# Swapping residues in an antibody Fv against a thioesterase family protein

The target was a thioesterase family protein: MARLALTLPDCNLFSTELPVRIRDINYGQHLSNDALMAMLHEARMQWLQSQGFESELRIGDKGLIMADAAIVFGNEAFYGDVLRIRLGAAEISRASFELYYDVSQQTRTIAQAKTTMVAYDYQRQQICSLPPALRTALERQGLEK

The starting VH and VL, each numbered sequentially, were: VH: QVQLQESGPGLVKPSETLSLTCTVSGFSLKGAEWHWVRQAPGKGLEWLGVIINTRLTVYNTPFTSRLTISVDTSKNQFSLKLSSVTAADTAVYYCARDNYDGFDHWGQGTLVTVSS VL: EIVLTQSPDFQSVTPKEKVTITCRASQSVEKDLHWYQQKPDQSPKLLIKHASESASGIPSRFSGSGSGTDFTLTINSLEAEDAATYYCQQSVIMPFTFGQGTKLEIK

Backbone model:
């Protein structure tokens, strides 16, 4: 069975910085795996809000669900570190896209991740087409001046 | 240039499993939706189901207990299995791609006859 | 499930005439309504995507319009090779559904 490997697109969709808090530290005195997932979620939420969406549950009358996730860990992160999280989108289909996360501190790679996001119609309780405004936001990456 | 081609047995006995493969060339299975659609002789088009991004499947309601769509990424193929077939399942079966712009690529279709 | 109803079911037409086919959805499909042409013993061919955008390589005589529940496919100057069955299809919500088809024949 091959090792997990991620090939990131250009992560020019969105960038944010998030601090590693004391609550994010595991017994090994470094950033825990579950805290990292929460930071990825926070970065995704910030991106959606920067595009004028209320939340991943409220993109008009639709939302997003996560179908799967993959994380490749790099260097350790510690209390007080400020991590840069850059997002990129790829594999954009009618109903889904891959969201990539490049997590770094200065030149050190802390982690690289991917989540498969799928548009969801909560009223009909099923997968649906990406809302047009969201598709436009995904397709604009790297094009803004 | 994207091309899709269905293959599989053209005759299946009642109560057995209909099994078809769609071979895709010129495009990766990732990043698009891969659909099965059928057409009974003299009838209209009926959507059967989809596999999205090689991971997620959605089946049309009448087929949820009988239909399986799967993928083999190493061969760039996706497949259909329909169990417990009857004469009502006799149709031309199409594979098709949807990359947001409707079904922009179709296979040539293969007739599957369900008969003793 | 969204039901798509086409009109007419069948039409015999003369070359050079303007032909109009309608598709009515049982609930809004927004702009996610596509049109296909199917000739005998051939696969369907995408003509119009997203209600009004021409697919690649489609002659300009084919055009589409509408949004929500009411859609129209127009062939502005019918040619003999346009004899076929035409289907509308929605992709707003699964299961995807097709209209029952409209068969055009040449007089």
């Amino acid at each position: 069975m091959a090792r997990l490997a991620l090939t990131l697109p250009d992560c020019n969709l969105f960038s944010t910085e998030l601090p590693v808090r004391i609550r994010d530290i595991n017994y090994g005195q470094h950033l825990s795996n579950d805290a990292l997932m929460a930071m990825l979620h926070e970065a995704r939420m910030q991106w959606l809000q920067s595009q004028g969406f209320e939340s991943e549950l409220r993109i008009g009358d639709k939302g997003l669900i996560m179908a799967d996730a993959a994380i490749v860990f790099g260097n350790e992160a510690f209390y007080g570190d400020v991590l840069r999280i850059r997002l990129g989108a790829a594999e954009i289909s009618r109903a889904s896209f891959e969201l990539y996360y490049d997590v770094s501190q200065q030149t050190r790679t802390i982690a690289q991740a991917k989540t498969t996001m799928v548009a969801y119609d909560y009223q009909r309780q099923q997968i649906c087409s990406l809302p047009p405004a969201l598709r436009t936001a995904l397709e604009r990456q790297g094009l803004e001046k | 240039q994207v091309q899709l081609q269905e293959s599989g047995p053209g005759l299946v006995k009642p109560s057995e499993t209909l099994s078809l493969t769609c071979t895709v060339s010129g495009f990766s299975l990732k990043g698009a939706e891969w659909h099965w659609v059928r057409q009974a002789p003299g009838k209209g088009l009926e959507w059967l189901g989809v596999i999205i991004n090689t991971r997620l499947t959605v089946y049309n309601t009448p087929f949820t207990s009988r239909l399986t769509i799967s993928v083999d990424t190493s061969k760039n193929q996706f497949s259909l299995k329909l169990s417990s077939v009857t004469a009502a399942d006799t149709a031309v079966y199409y594979c098709a791609r949807d990359n947001y712009d409707g079904f922009d690529h179709w296979g040539q279709g293969t007739l599957v006859t369900v008969s003793s | 499930e969204i039901v798509l109803t086409q009109s007419p079911d069948f039409q015999s037409v003369t070359p050079k005439e303007k032909v109009t086919i309608t598709c009515r959805a049982s609930q809004s499909v927004e702009k996610d309504l596509h049109w296909y042409q199917q000739k005998p013993d051939q696969s369907p061919k995408l003509l119009i995507k997203h209600a009004s955008e021409s697919a690649s390589g489609i002659p300009s005589r084919f055009s589409g319009s509408g949004s929500g529940t009411d859609f129209t496919l127009t062939i502005n100057s019918l040619e003999a090779e346009d004899a076929a069955t035409y289907y509308c299809q929605q992709s707003v919500i699964m299961p995807f559904t097709f209209g029952q088809g409209t068969k055009l024949e040449i007089k």

All structures and binding outcomes here were predicted by computer, and none was measured.

## VH asparagine 53 to serine and arginine 55 to lysine

Predicted affinity stayed about the same with these two swaps. VH Asn53 had hydrogen-bonded to target Glu98, whereas serine reached target Ser96. Lysine behaved like VH Arg55, forming a salt bridge with target Asp68 while lying near the like charge of target Lys114. Trading similar contacts probably explained the tie, and the starting sequence remained the current lead.

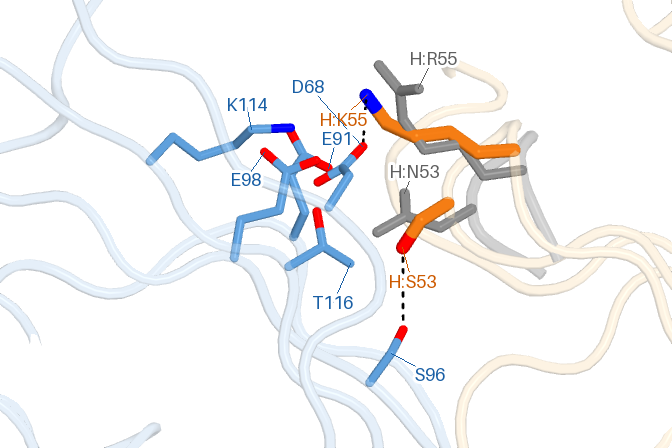
VH Asn53 and Arg55 (old, gray) swapped to serine and lysine (new, orange), with target Asp68, Ser96, Glu98 and Lys114 (blue). Each close-up shows one of several predicted models, with close polar atoms joined by dashes; the text goes by what most predictions agree on, which may be fewer bonds.

## VL aspartate 32 to leucine and isoleucine 93 to leucine

With both leucines in place, modelled binding was greatly diminished. VL Asp32 had only grazed target Ser129, while VL Ile93 had rested against target Arg124. The design could not be placed reliably on the target, so neither its contacts nor each swap's share of the loss could be read.

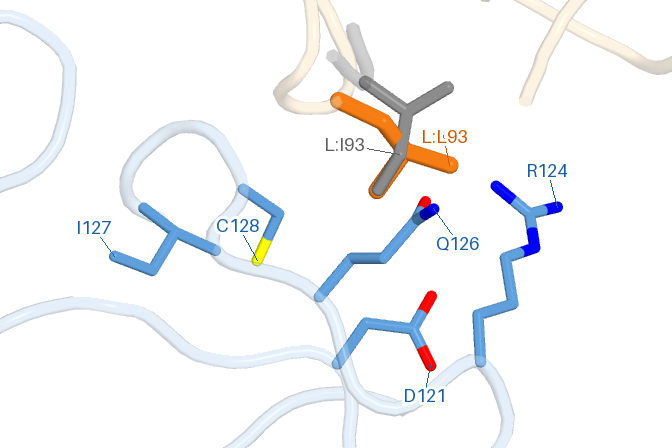
VL isoleucine 93 to leucine, with target Asp121, Arg124 and Gln126.

## VH isoleucine 52 to asparagine and arginine 55 to tyrosine

In this design, the predicted bond with the target was far weaker than in the current lead. VH Ile52 had lightly brushed target Ser93, Ser96 and Ile127, and VH Arg55 had paired with target Asp68. Making the first position polar or the second aromatic might have hurt, but no dependable structure emerged to settle the matter.

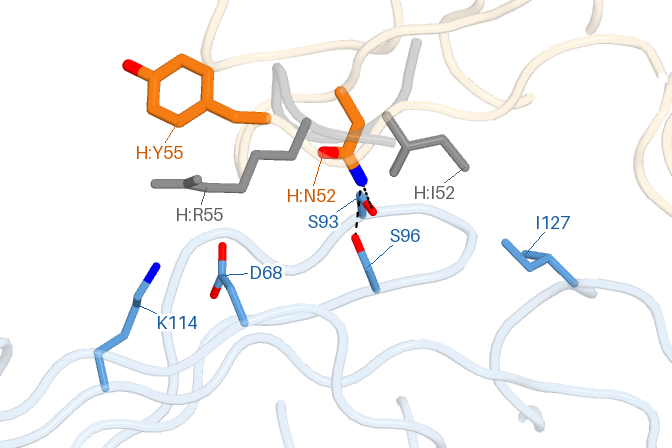
VH isoleucine 52 to asparagine and arginine 55 to tyrosine, with target Asp68, Ser93, Ser96 and Ile127.

## VH isoleucine 52 to tyrosine

This swap was assessed alone, and its computed binding was weaker than the current lead's. The tyrosine's placement was uncertain. Although VH Ile52 had made only glancing contact with the target, a bulky ring may not have fitted there: light contact need not mean spare room.

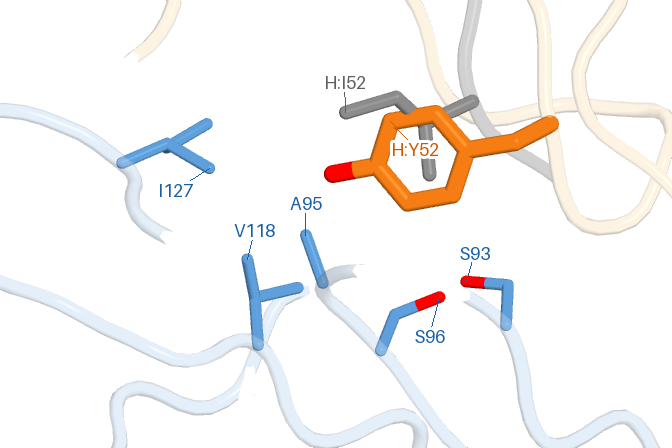
VH isoleucine 52 to tyrosine, with target Ser93, Ala95, Ser96 and Ile127.

## VL isoleucine 93 to leucine

Altered by this swap alone, the binder had a looser predicted grip. Leucine is the same size as isoleucine but branches farther from the backbone, which may have spoiled the fit against target Arg124, though no reliable structure showed it. The loss was smaller than with both leucines, suggesting that VL Leu32 had added to that earlier penalty.

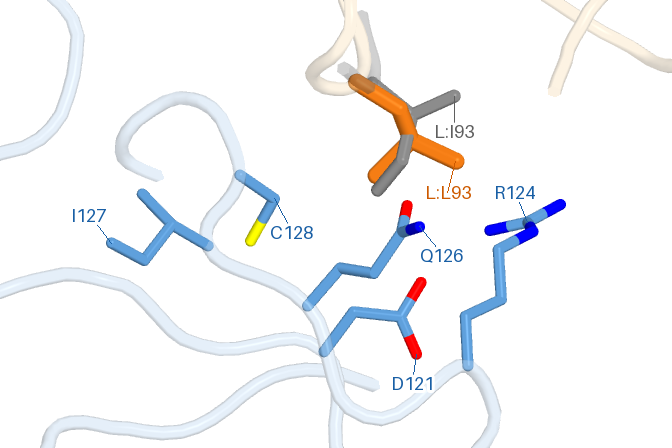
VL isoleucine 93 to leucine, with target Arg124, Gln126 and Cys128.

## VH arginine 55 to phenylalanine and valine 58 to isoleucine

Predicted affinity went down for this pair. Phenylalanine could not keep the salt bridge from VH Arg55 to target Asp68, and isoleucine enlarged VH Val58, which had just reached target Ile127. The new contacts were unresolved. Both designs with a ring at VH position 55 had now lost ground, but each carried a second swap that could have been responsible.

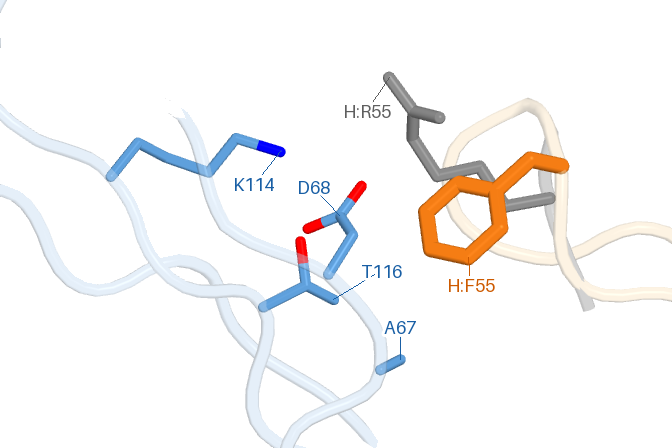
VH arginine 55 to phenylalanine, with target Ala67, Asp68, Lys114 and Thr116.

## VH glutamate 33 to aspartate

With aspartate here, modelled binding was greatly enhanced. VH Glu33 had lain against target Arg94 in a salt bridge and hydrogen-bonded to the backbone of target Ala95. Aspartate, one carbon shorter, gave up the bridge, kept the backbone bond and added a hydrogen bond to target Ser93.

Other contacts shifted too. VH Ile52 settled against target Ala95, and VH Asn53 left target Glu98 to bond with target Ser96 and the backbone of target Glu91. VL Ser91 lost a backbone hydrogen bond to target Arg94. The shorter acid apparently let the VH loops seat more snugly, and this design became the current lead.

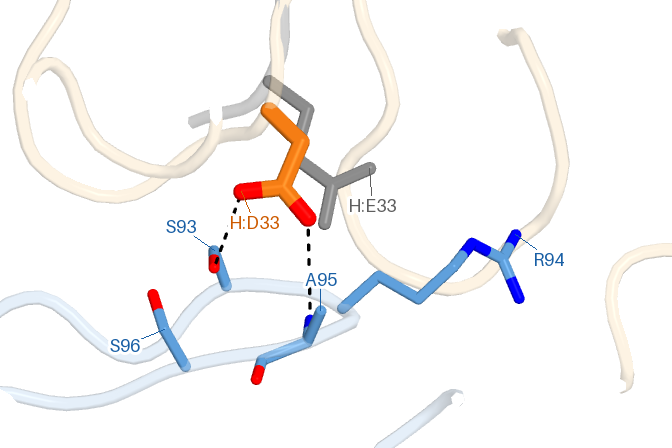
VH glutamate 33 to aspartate, with target Ser93, Arg94 and Ala95.

## VH asparagine 53 to threonine

In the threonine design, the expected bond with the target was weaker than in the current lead. The hydrogen bonds from VH Asn53 to target Glu91 and Ser96 gave way to faint contact with target Ser93 and Ser96, and VH Ile52 lost its packing against target Ala95. Threonine's hydroxyl probably could not span the two partners that the longer amide had joined.

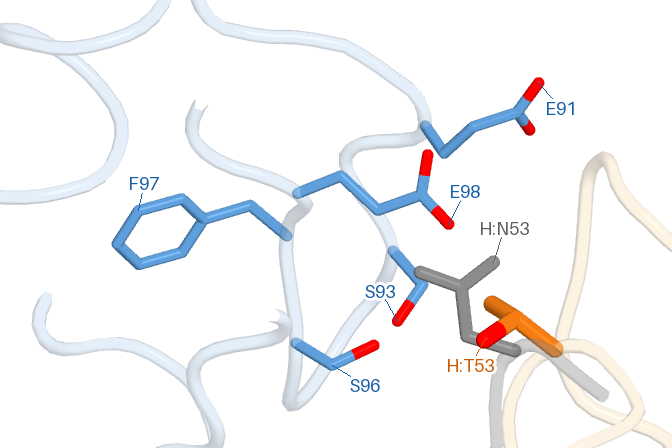
VH asparagine 53 to threonine, with target Glu91, Ser93 and Ser96.

## VH tyrosine 100 to phenylalanine and VL serine 91 to alanine

Assessed together, these swaps gave weaker computed binding than the current lead. Each removed a hydroxyl. VH Phe100 still leaned on target Arg94 and Arg135 but lacked the tyrosine's backbone hydrogen bond to Arg94. VL Ala91 kept a backbone bond to target Ser129 while losing the serine's hydrogen bond and packing with target Arg94. A poorer hold on that arginine was the likely cause, though neither swap was isolated.

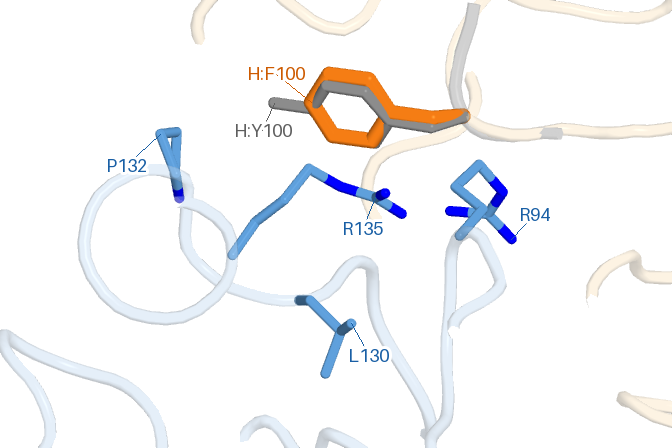
VH tyrosine 100 to phenylalanine, with target Arg94 and Arg135.

## VL serine 91 to glutamate

The binder received a glutamate here, and its predicted grip loosened sharply. A salt bridge replaced the serine's hydrogen bond to target Arg94, VL Asp32 gained another bridge to the same arginine, and VH Val58 came to rest on target Ile127. These contacts did not explain the loss. Burying a larger, charged group may have cost more than the bridges returned.

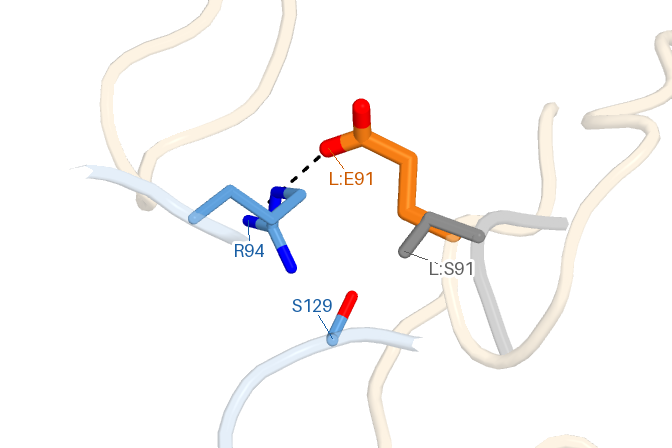
VL serine 91 to glutamate, with target Arg94 and Ser129.

## VH asparagine 99 to lysine

Predicted affinity went up with lysine. VH Asn99 had made no lasting contact with the target. Lysine hydrogen-bonded to the backbone of target Ile92, while its own backbone bonded to that of target Arg94. Its long side chain plausibly carried a donor to a carbonyl beyond asparagine's reach. This design, with VH Asp33 and Lys99, became the current lead.

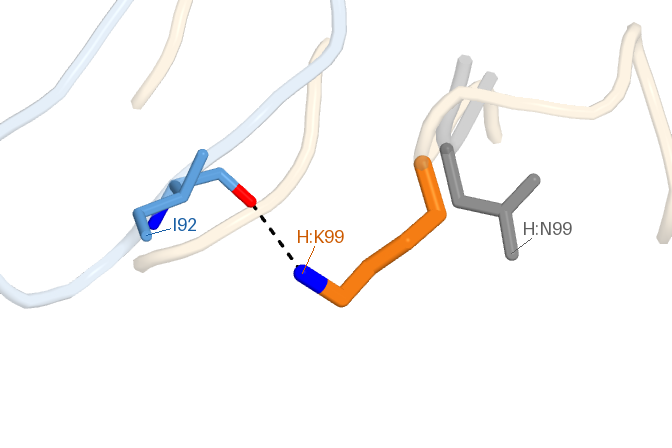
VH asparagine 99 to lysine, with target Ile92.

## VH asparagine 53 to histidine and glycine 102 to aspartate

With these two swaps, modelled binding was greatly diminished. VH His53 hydrogen-bonded to target Ser96 and Glu98 and pressed against target Glu98 and Thr116, but lost asparagine's bond to the backbone of target Glu91. VH Gly102 had skimmed target Arg94, whereas aspartate found no stable partner.

Elsewhere, VH Ile52 and Arg55 lost their packing against target Ala95 and Thr116, respectively, and VL His34 lost a hydrogen bond to target Arg94. Either larger side chain could have disturbed its neighbours.

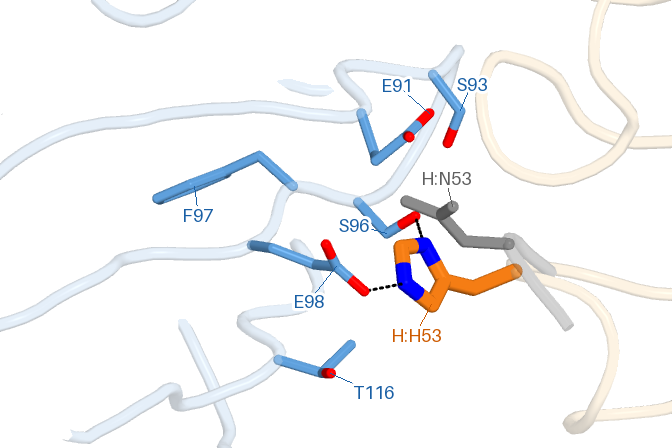
VH asparagine 53 to histidine, with target Glu91, Ser96, Glu98 and Thr116.

## VH lysine 99 to aspartate

In this design, the predicted bond with the target was far weaker than in the current lead. Both bonds from VH Lys99 to the target backbone disappeared, as did the one between VL His34 and target Arg94. Aspartate is short, like asparagine, and its carboxylate cannot donate a hydrogen bond, supporting the idea that this position favored a long donor.

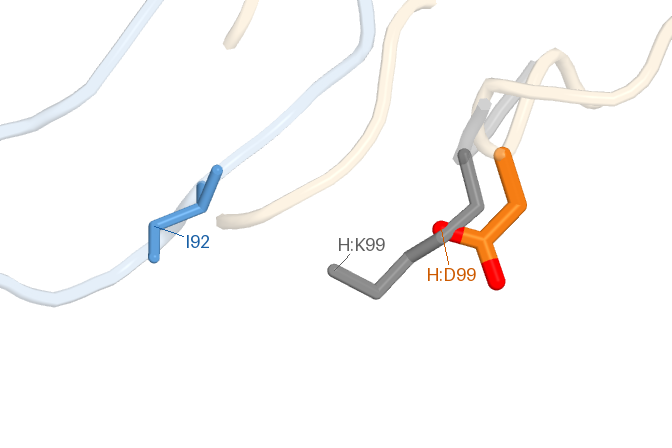
VH lysine 99 to aspartate, with target Ile92.

## VH arginine 55 to valine and VL aspartate 32 to glutamate

The binder was altered on both chains, and its predicted grip tightened. VH Val55 gave up arginine's salt bridge to target Asp68, removed one positive charge from beside target Lys114, and nestled against target Ala67 as well as Thr116. VL Asp32 had only brushed target Arg94 and Ser129, but the longer glutamate formed a salt bridge with that arginine.

VH Lys30 also gained a bridge to target Glu98, though it approached target Lys114, and VL Ser91 lost its backbone bond to target Ser129. Compact packing, better charge pairing or both could have produced the gain. Both swaps were carried into the current lead.

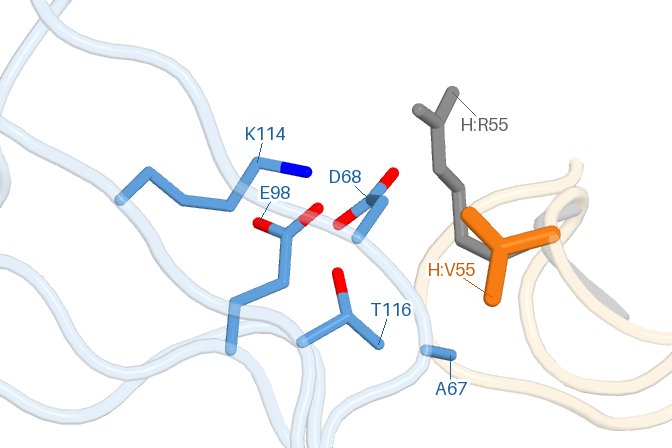
VH arginine 55 to valine, with target Ala67, Asp68, Lys114 and Thr116.

## The best design

The best design combined VH glutamate 33 to aspartate, arginine 55 to valine and asparagine 99 to lysine with VL aspartate 32 to glutamate. Its interface was modelled with confidence, and its predicted binding was far stronger than the starting sequence's.

Its sequence was: VH: QVQLQESGPGLVKPSETLSLTCTVSGFSLKGADWHWVRQAPGKGLEWLGVIINTVLTVYNTPFTSRLTISVDTSKNQFSLKLSSVTAADTAVYYCARDKYDGFDHWGQGTLVTVSS VL: EIVLTQSPDFQSVTPKEKVTITCRASQSVEKELHWYQQKPDQSPKLLIKHASESASGIPSRFSGSGSGTDFTLTINSLEAEDAATYYCQQSVIMPFTFGQGTKLEIK

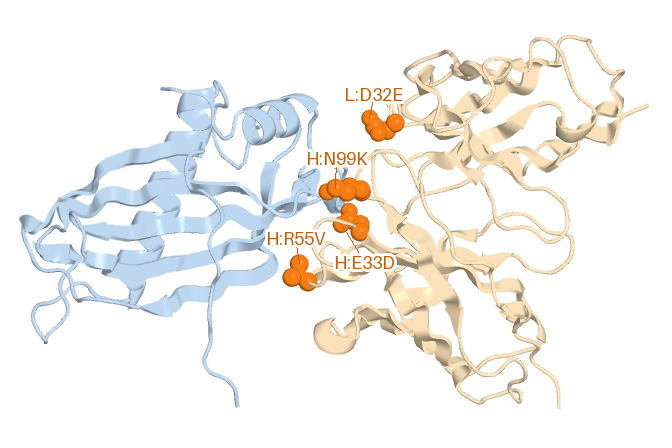
The whole final complex, with the target pale blue, the binder pale orange and the swapped side chains as orange spheres.

## What the predictions favored

The predictions favored surrounding target Arg94 with acids at VH Asp98 and VL Glu32, aromatic rings at VH Tyr100 and VL Phe96, and hydrogen-bonding groups at VL His34 and Ser91. Along target Glu91 to Ser96, they favored polar side chains of suitable length: a short acid at VH position 33, an amide at 53 and a long donor at 99. Serine at VH position 53 was tolerated in an early paired design.

Aliphatic side chains supplied much of the remaining contact. VH Ile52, Val55, Leu56 and Val58 covered target Ala67, Ala95, Thr116, Val118 and Ile127, while VL Ile93 and Met94 met the target between Asp121 and Cys128.

Single swaps argued against VH Tyr52, Thr53 and Asp99, and against VL Glu91 and Leu93. Rings at VH position 55 and leucine at VL position 32 were suspect only from paired designs. Overall, the predictions favored fit over added salt bridges: one large gain gave up a bridge to target Arg94, while a design that added bridges to it fared far worse.